Interviewer: How does the starting design sit on its target, a UPF0175 family protein from a Candidatus Woesearchaeota archaeon?

The target sequence is: MILNPDMTERISIRISSDMKEELKNYAKDKKLGQTSEAARKLLLIGLEDWSKERAVDLLSKGVITLSRAAEIAKISIWEFSDIIKQRGIVWIRKDKSFKDDLKFRF

The 68-residue minibinder starts as: SEKKKKSLLKFIYTQALLGGIDLEEVEEAMGPIFKRFGLNPKDMPKTKDDAQKELEAMVKAAKAAKKQ

Predicted structure:
Amino acid sequence: MILNPDMTERISIRISSDMKEELKNYAKDKKLGQTSEAARKLLLIGLEDWSKERAVDLLSKGVITLSRAAEIAKISIWEFSDIIKQRGIVWIRKDKSFKDDLKFRF
Amino acid sequence: SEKKKKSLLKFIYTQALLGGIDLEEVEEAMGPIFKRFGLNPKDMPKTKDDAQKELEAMVKAAKAAKKQ
């Protein structure tokens, strides 16, 4: 069973009045009609960031290849490699075969 | 682009040396693909210390290219 990407689901959360005010500020800044739109955009940004951080963590632990990490992060291998460069992460290890990273189709 | 592929290959080569893989093993594994893309292993670092300097240069270049 595959969910239609146009189908929506609802969650309900309680937030502080300060957080609600910040959502209003964000909606105004981004010219969004409703605070729910602001919350949705911010949630998406947070989930994308979390996916990238998880991918970096798994790569740095030697659990996955560079190509697989890019897939988890939902970005191109080129964009992901730039993130790794920017962070100065060394991910290839002596006791692991780095040849799996060469299986990417160049 | 071919430039991006070359850059990634150089990054992997440097990373393998930093990870402690012997130069001979890195050359054996990556020699064919370097030749395919016109890369010369003689242009790459030969020691872990030289690879560290190369990584630091790559990090600096990547940070300078980022718009902030």

Designer: Its first helix makes most of the contacts. Binder Leu8, Phe11 and Ile12 cover a hydrophobic target surface that includes Trp78, Ile84 and Trp91, while binder Gln15 hydrogen-bonds to the backbone of a target loop at Ile89 and Trp91. The second helix lies against target Phe98, Leu102 and Phe106. All structures and outcomes here are computational predictions, not measurements.

Interviewer: What happens in the first step, L8F+F11Q+F37Y?

Designer: It ranks worse, so the start remains the parent, the best design so far. Binder Leu8 originally touches target Trp78, Phe11 meets target Ile84, and Phe37 meets target Phe106. Extra bulk or polarity may disturb these contacts, but the variant cannot be placed reliably, and no single mutation can be blamed.

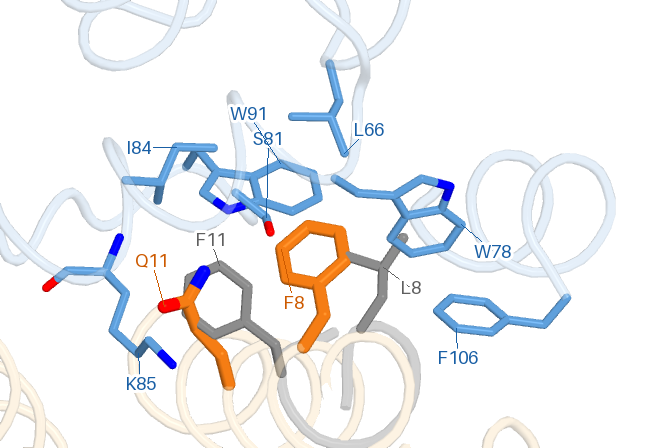
L8F and F11Q near target Trp78, Ile84 and Trp91, with old side chains gray, new ones orange and target residues blue. Throughout, dashed lines are the polar contacts of just the one model drawn; the discussion ignores those that don't recur across predictions.

Interviewer: What about G19M, at the end of the first helix?

Designer: That is expected to help, and it becomes the parent. Glycine's backbone hydrogen bond with target Lys94 gives way to a methionine contact with target Val90, plausibly burying more nonpolar surface. Binder Lys4 also gains a salt bridge to target Asp82, so the benefit may not be purely local.

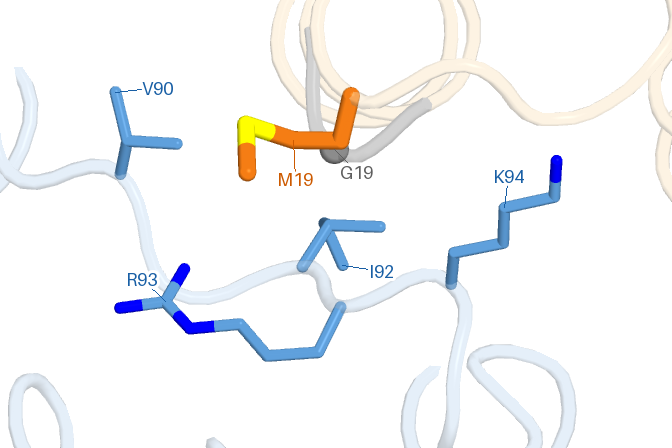
G19M beside target Val90, Ile92 and Lys94.

Interviewer: And F11D, in the middle of that helix?

Designer: It ranks far worse and is dropped. The parent's phenylalanine rests against target Ile84, Lys85 and Trp91. No dependable arrangement emerges for aspartate, but replacing a large ring with a short, charged group probably sacrifices hydrophobic contact, even with a lysine nearby.

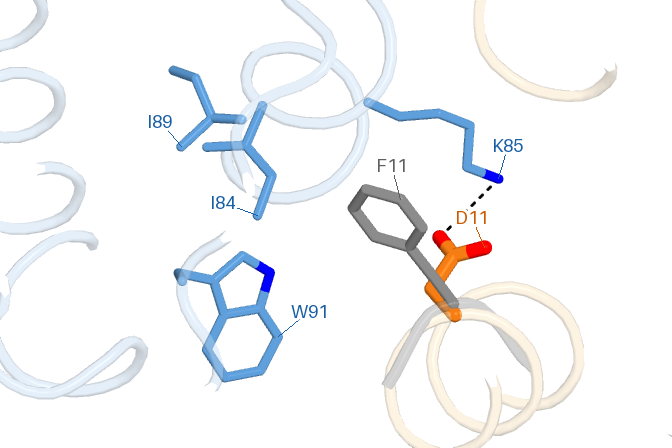
F11D among target Ile84, Lys85 and Trp91.

Interviewer: How does A29E fare in the second helix?

Designer: It ranks better and is carried forward. Like alanine, glutamate touches target Phe98 and Lys99, and binder Ile12 now reaches that phenylalanine too. A negative charge may suit the neighboring lysine, although no salt bridge appears at this step.

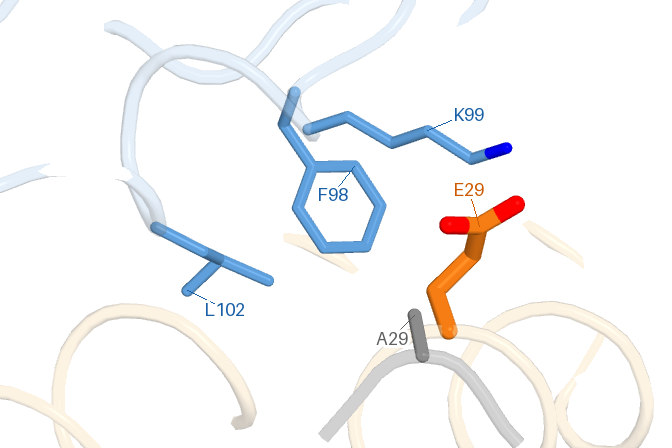
A29E beside target Phe98, Lys99 and Leu102.

Interviewer: One turn along, what does I33L do?

Designer: The ranking is about the same, so the parent keeps isoleucine. Both side chains meet target Phe106, and leucine adds target Leu102. An extra contact does not necessarily make a better design.

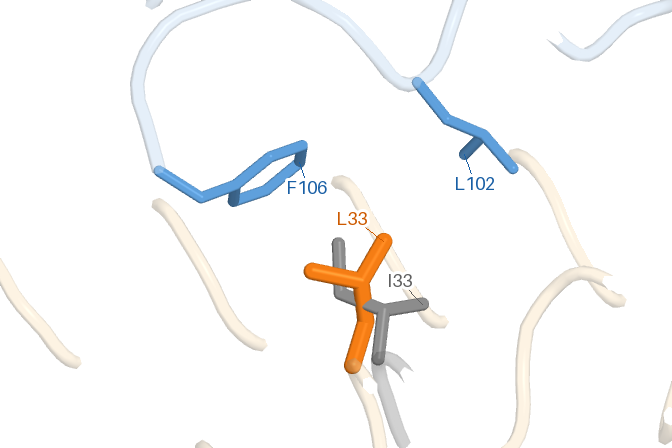
I33L with target Leu102 and Phe106.

Interviewer: What comes of L9Y+I12P+M30Y?

Designer: The combination is expected to hurt badly and is discarded. In the parent, these positions together cover target Trp91, Phe98, Leu102 and Phe106; the variant's placement is uncertain. Proline may disrupt the first helix, since it lacks the backbone hydrogen needed for helical bonding, but either tyrosine could also crowd the interface.

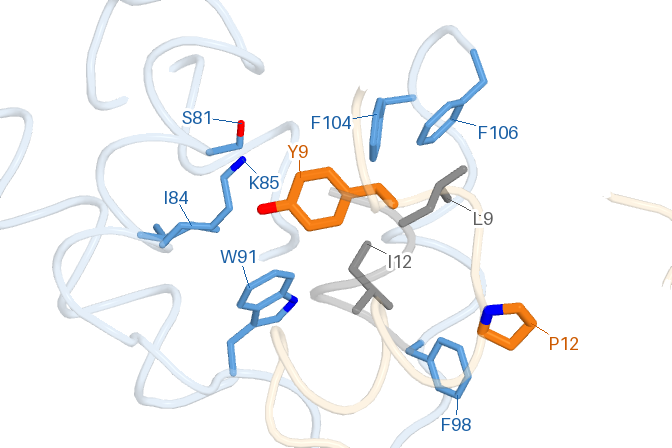
I12P and L9Y laid onto the parent's pose, near target Trp91, Phe98 and Phe106.

Interviewer: And L8Y+G20I+F37Y?

Designer: This ranks far worse, leaving the parent in place. Binder Leu8 normally nestles among target Leu66, Trp78, Ser81 and Phe104, while the loop residue Gly20 grazes target Lys94 and Phe37 meets target Phe106. Crowding or lost loop flexibility could be responsible, but there is no trustworthy new geometry to decide.

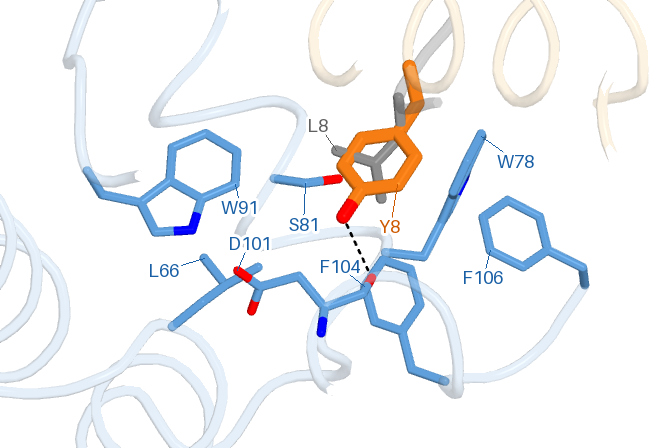
L8Y among target Leu66, Trp78, Ser81 and Phe104.

Interviewer: What about L9N+G20D+E29M?

Designer: It also ranks far worse and is not kept. It makes the binder residue facing target Phe106 polar, replaces the loop glycine and removes the negative charge near target Lys99. Any of these might matter, and the modelled complex is too uncertain to separate them.

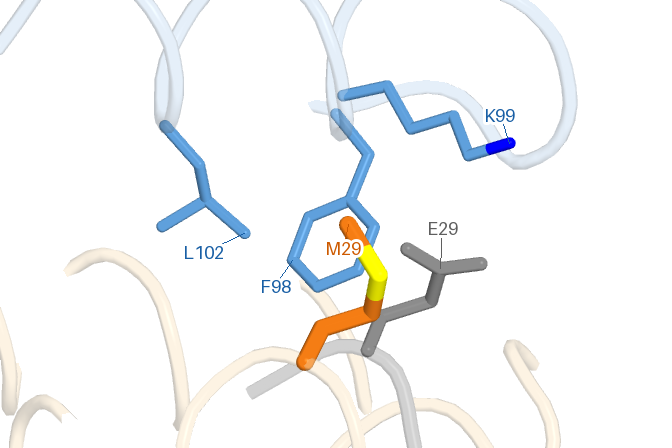
E29M near target Phe98, Lys99 and Leu102.

Interviewer: What does shortening a side chain with Q15N do?

Designer: It is expected to hurt, so glutamine stays. Asparagine keeps the hydrogen bonds to the backbone of target Ile89, Trp91 and Ile92, so the local contacts do not explain the decline. Changes elsewhere, such as binder Ile12 losing target Leu102, suggest a shifted fit.

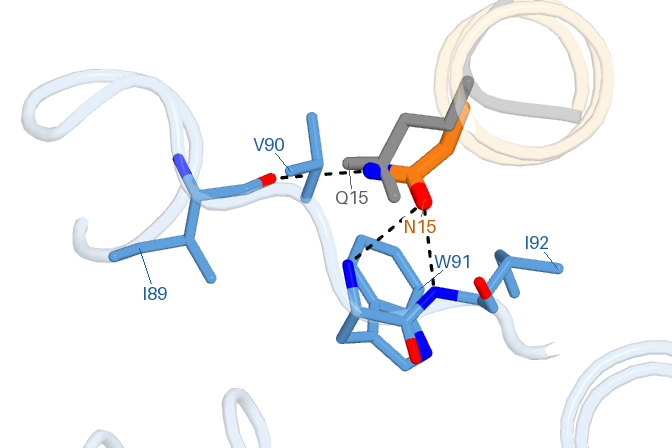
Q15N beside target Ile89, Val90, Trp91 and Ile92.

Interviewer: How does L9I+F11L+I21A compare?

Designer: It ranks far worse, and the parent stands. Binder position 9 still meets target Phe106, but position 11 loses target Ile84, and position 21, in the loop, loses target Lys94. Binder Gln15 also loses its hydrogen bond to target Ile92. All the replacements are hydrophobic, which suggests that size and shape matter too.

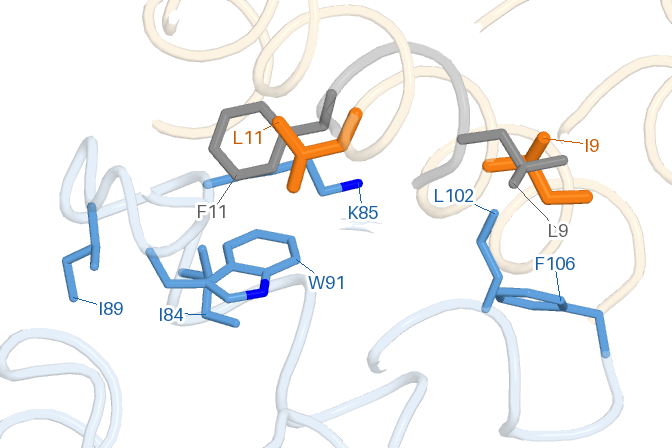
F11L and L9I near target Ile84, Trp91 and Phe106.

Interviewer: And F37N, in the second helix?

Designer: This one ranks better and joins the parent. Phenylalanine leans on target Phe106, whereas asparagine only brushes it, and binder Ile33 gains target Leu102. The ring seems dispensable, though the contacts do not clearly explain the improvement.

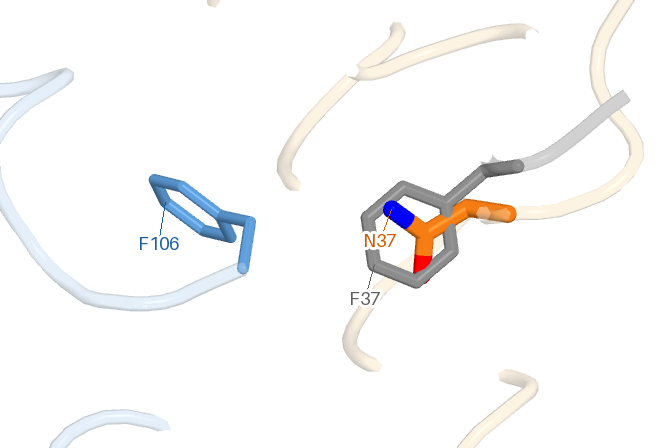
F37N beside target Phe106.

Interviewer: What happens on restoring glycine with M19G?

Designer: The design ranks worse, so methionine is retained. The backbone hydrogen bond with target Lys94 returns, but the contact with target Val90 disappears, as does binder Lys4's salt bridge. This reverses the earlier trade.

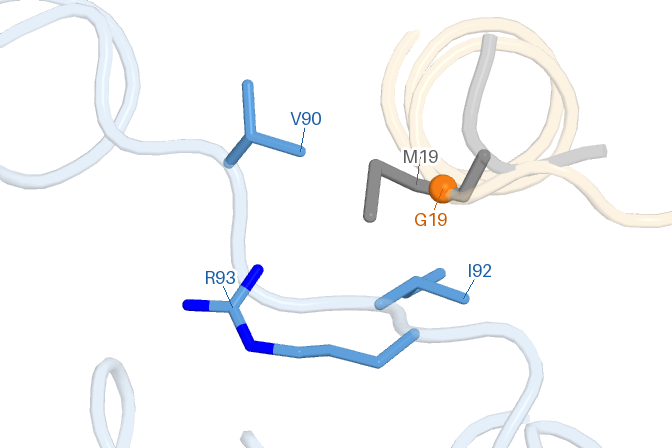
M19G near target Val90, Ile92 and Arg93.

Interviewer: What is the effect of Q15I?

Designer: It is expected to hurt and is set aside. Isoleucine still touches target Val90, Trp91 and Ile92, but glutamine's hydrogen bonds vanish. A hydrocarbon side chain probably leaves that loop's polar backbone without a partner.

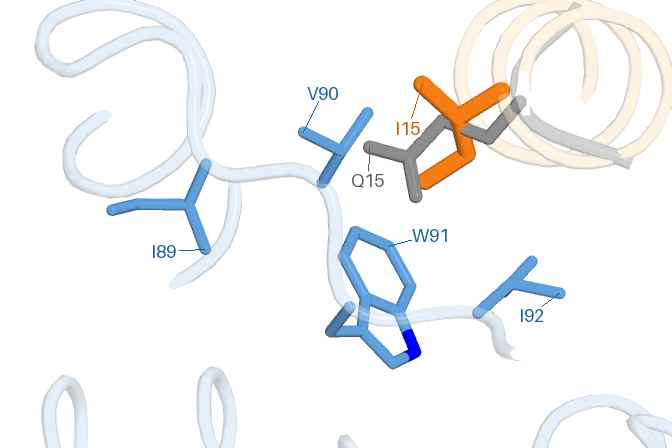
Q15I with target Ile89, Val90, Trp91 and Ile92.

Interviewer: And L8H?

Designer: That ranks worse, so leucine remains. Histidine keeps leucine's neighbors, adds target Trp91 and hydrogen-bonds to target Ser81, while binder Gln15 loses its bond to target Ile89. Burying a polar ring in this largely nonpolar site may cost more than the new bond repays.

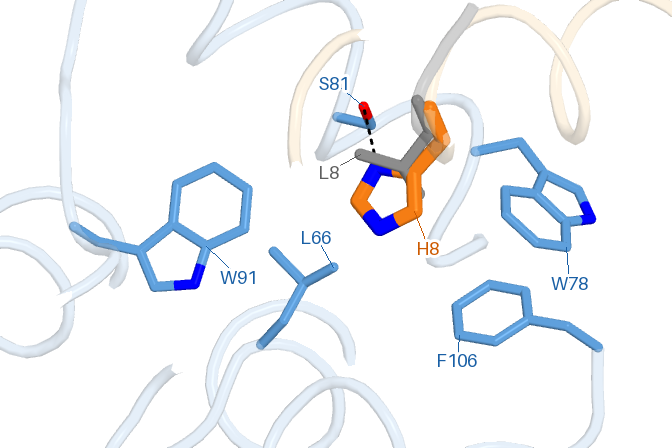
L8H among target Leu66, Trp78, Ser81 and Trp91.

Interviewer: How does Q15N+M19G+M58I turn out?

Designer: It ranks better, and all three mutations are adopted. Binder Asn15 preserves the loop hydrogen bonds, and Gly19 trades target Val90 for the backbone bond with target Lys94. In the binder's third helix, Ile58 reaches target Lys85, where methionine had no consistent contact. Since Q15N and M19G each ranked worse alone, the isoleucine may compensate or the mutations may cooperate; no step isolates M58I.

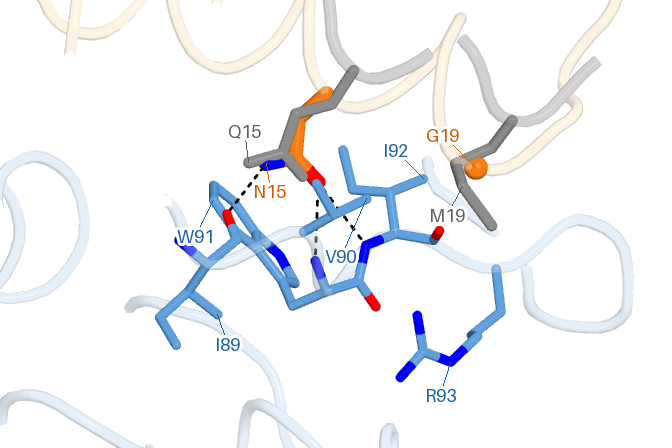
Q15N and M19G along target Ile89 through Arg93.

Interviewer: What about L18A, near the end of the first helix?

Designer: It is expected to hurt, so the parent is unchanged. Leucine covers target Val90, which alanine scarcely reaches. New contacts from binder Ile21 and Val26 apparently do not make up for the lost cover.

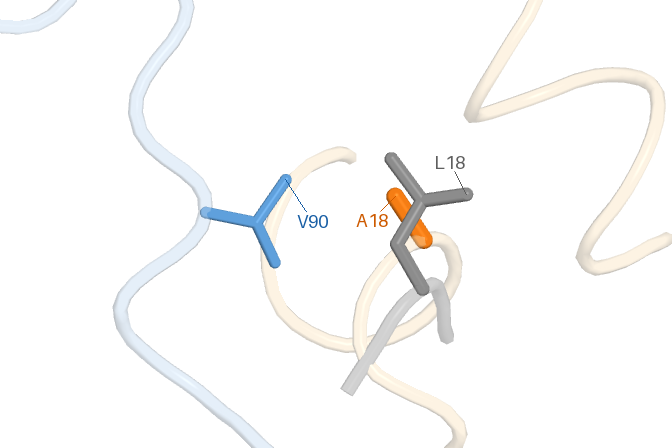
L18A beside target Val90.

Interviewer: Which design is best overall?

Designer: The one carrying Q15N+A29E+F37N+M58I, with position 19 back at glycine. It ranks far better than the start, and its interface is confidently predicted.

Its sequence is: SEKKKKSLLKFIYTNALLGGIDLEEVEEEMGPIFKRNGLNPKDMPKTKDDAQKELEAIVKAAKAAKKQ

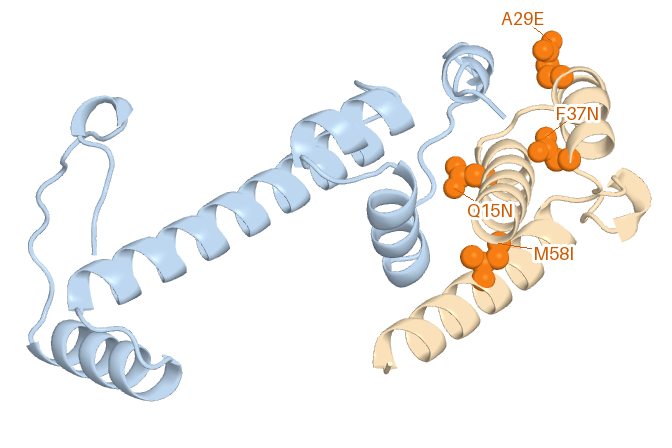
The whole final complex, with the target pale blue, the binder pale orange and side chains that differ from the start as orange spheres.

Interviewer: What does this target want from a binder?

Designer: The predictions favor a first helix with well-fitted hydrophobic side chains: binder Leu8 against target Leu66 and Trp78, Phe11 against target Ile84 and Trp91, and Leu18 over target Val90. Binder Leu9, Ile12 and Met30 extend that surface, though they are changed only in combinations. Position 15 favors an amide that bonds to the target loop's backbone, and its preferred length, like the choice of methionine or glycine at 19, may depend on accompanying mutations.

In the second helix, they favor glutamate at 29, which forms a salt bridge with target Lys99 in the final model, isoleucine or leucine at 33, and asparagine over phenylalanine at 37. They disfavor histidine at 8, aspartate at 11, isoleucine at 15 and alanine at 18. Proline at 12 and replacements for binder Gly20 also look risky, although that evidence comes only from combined mutations.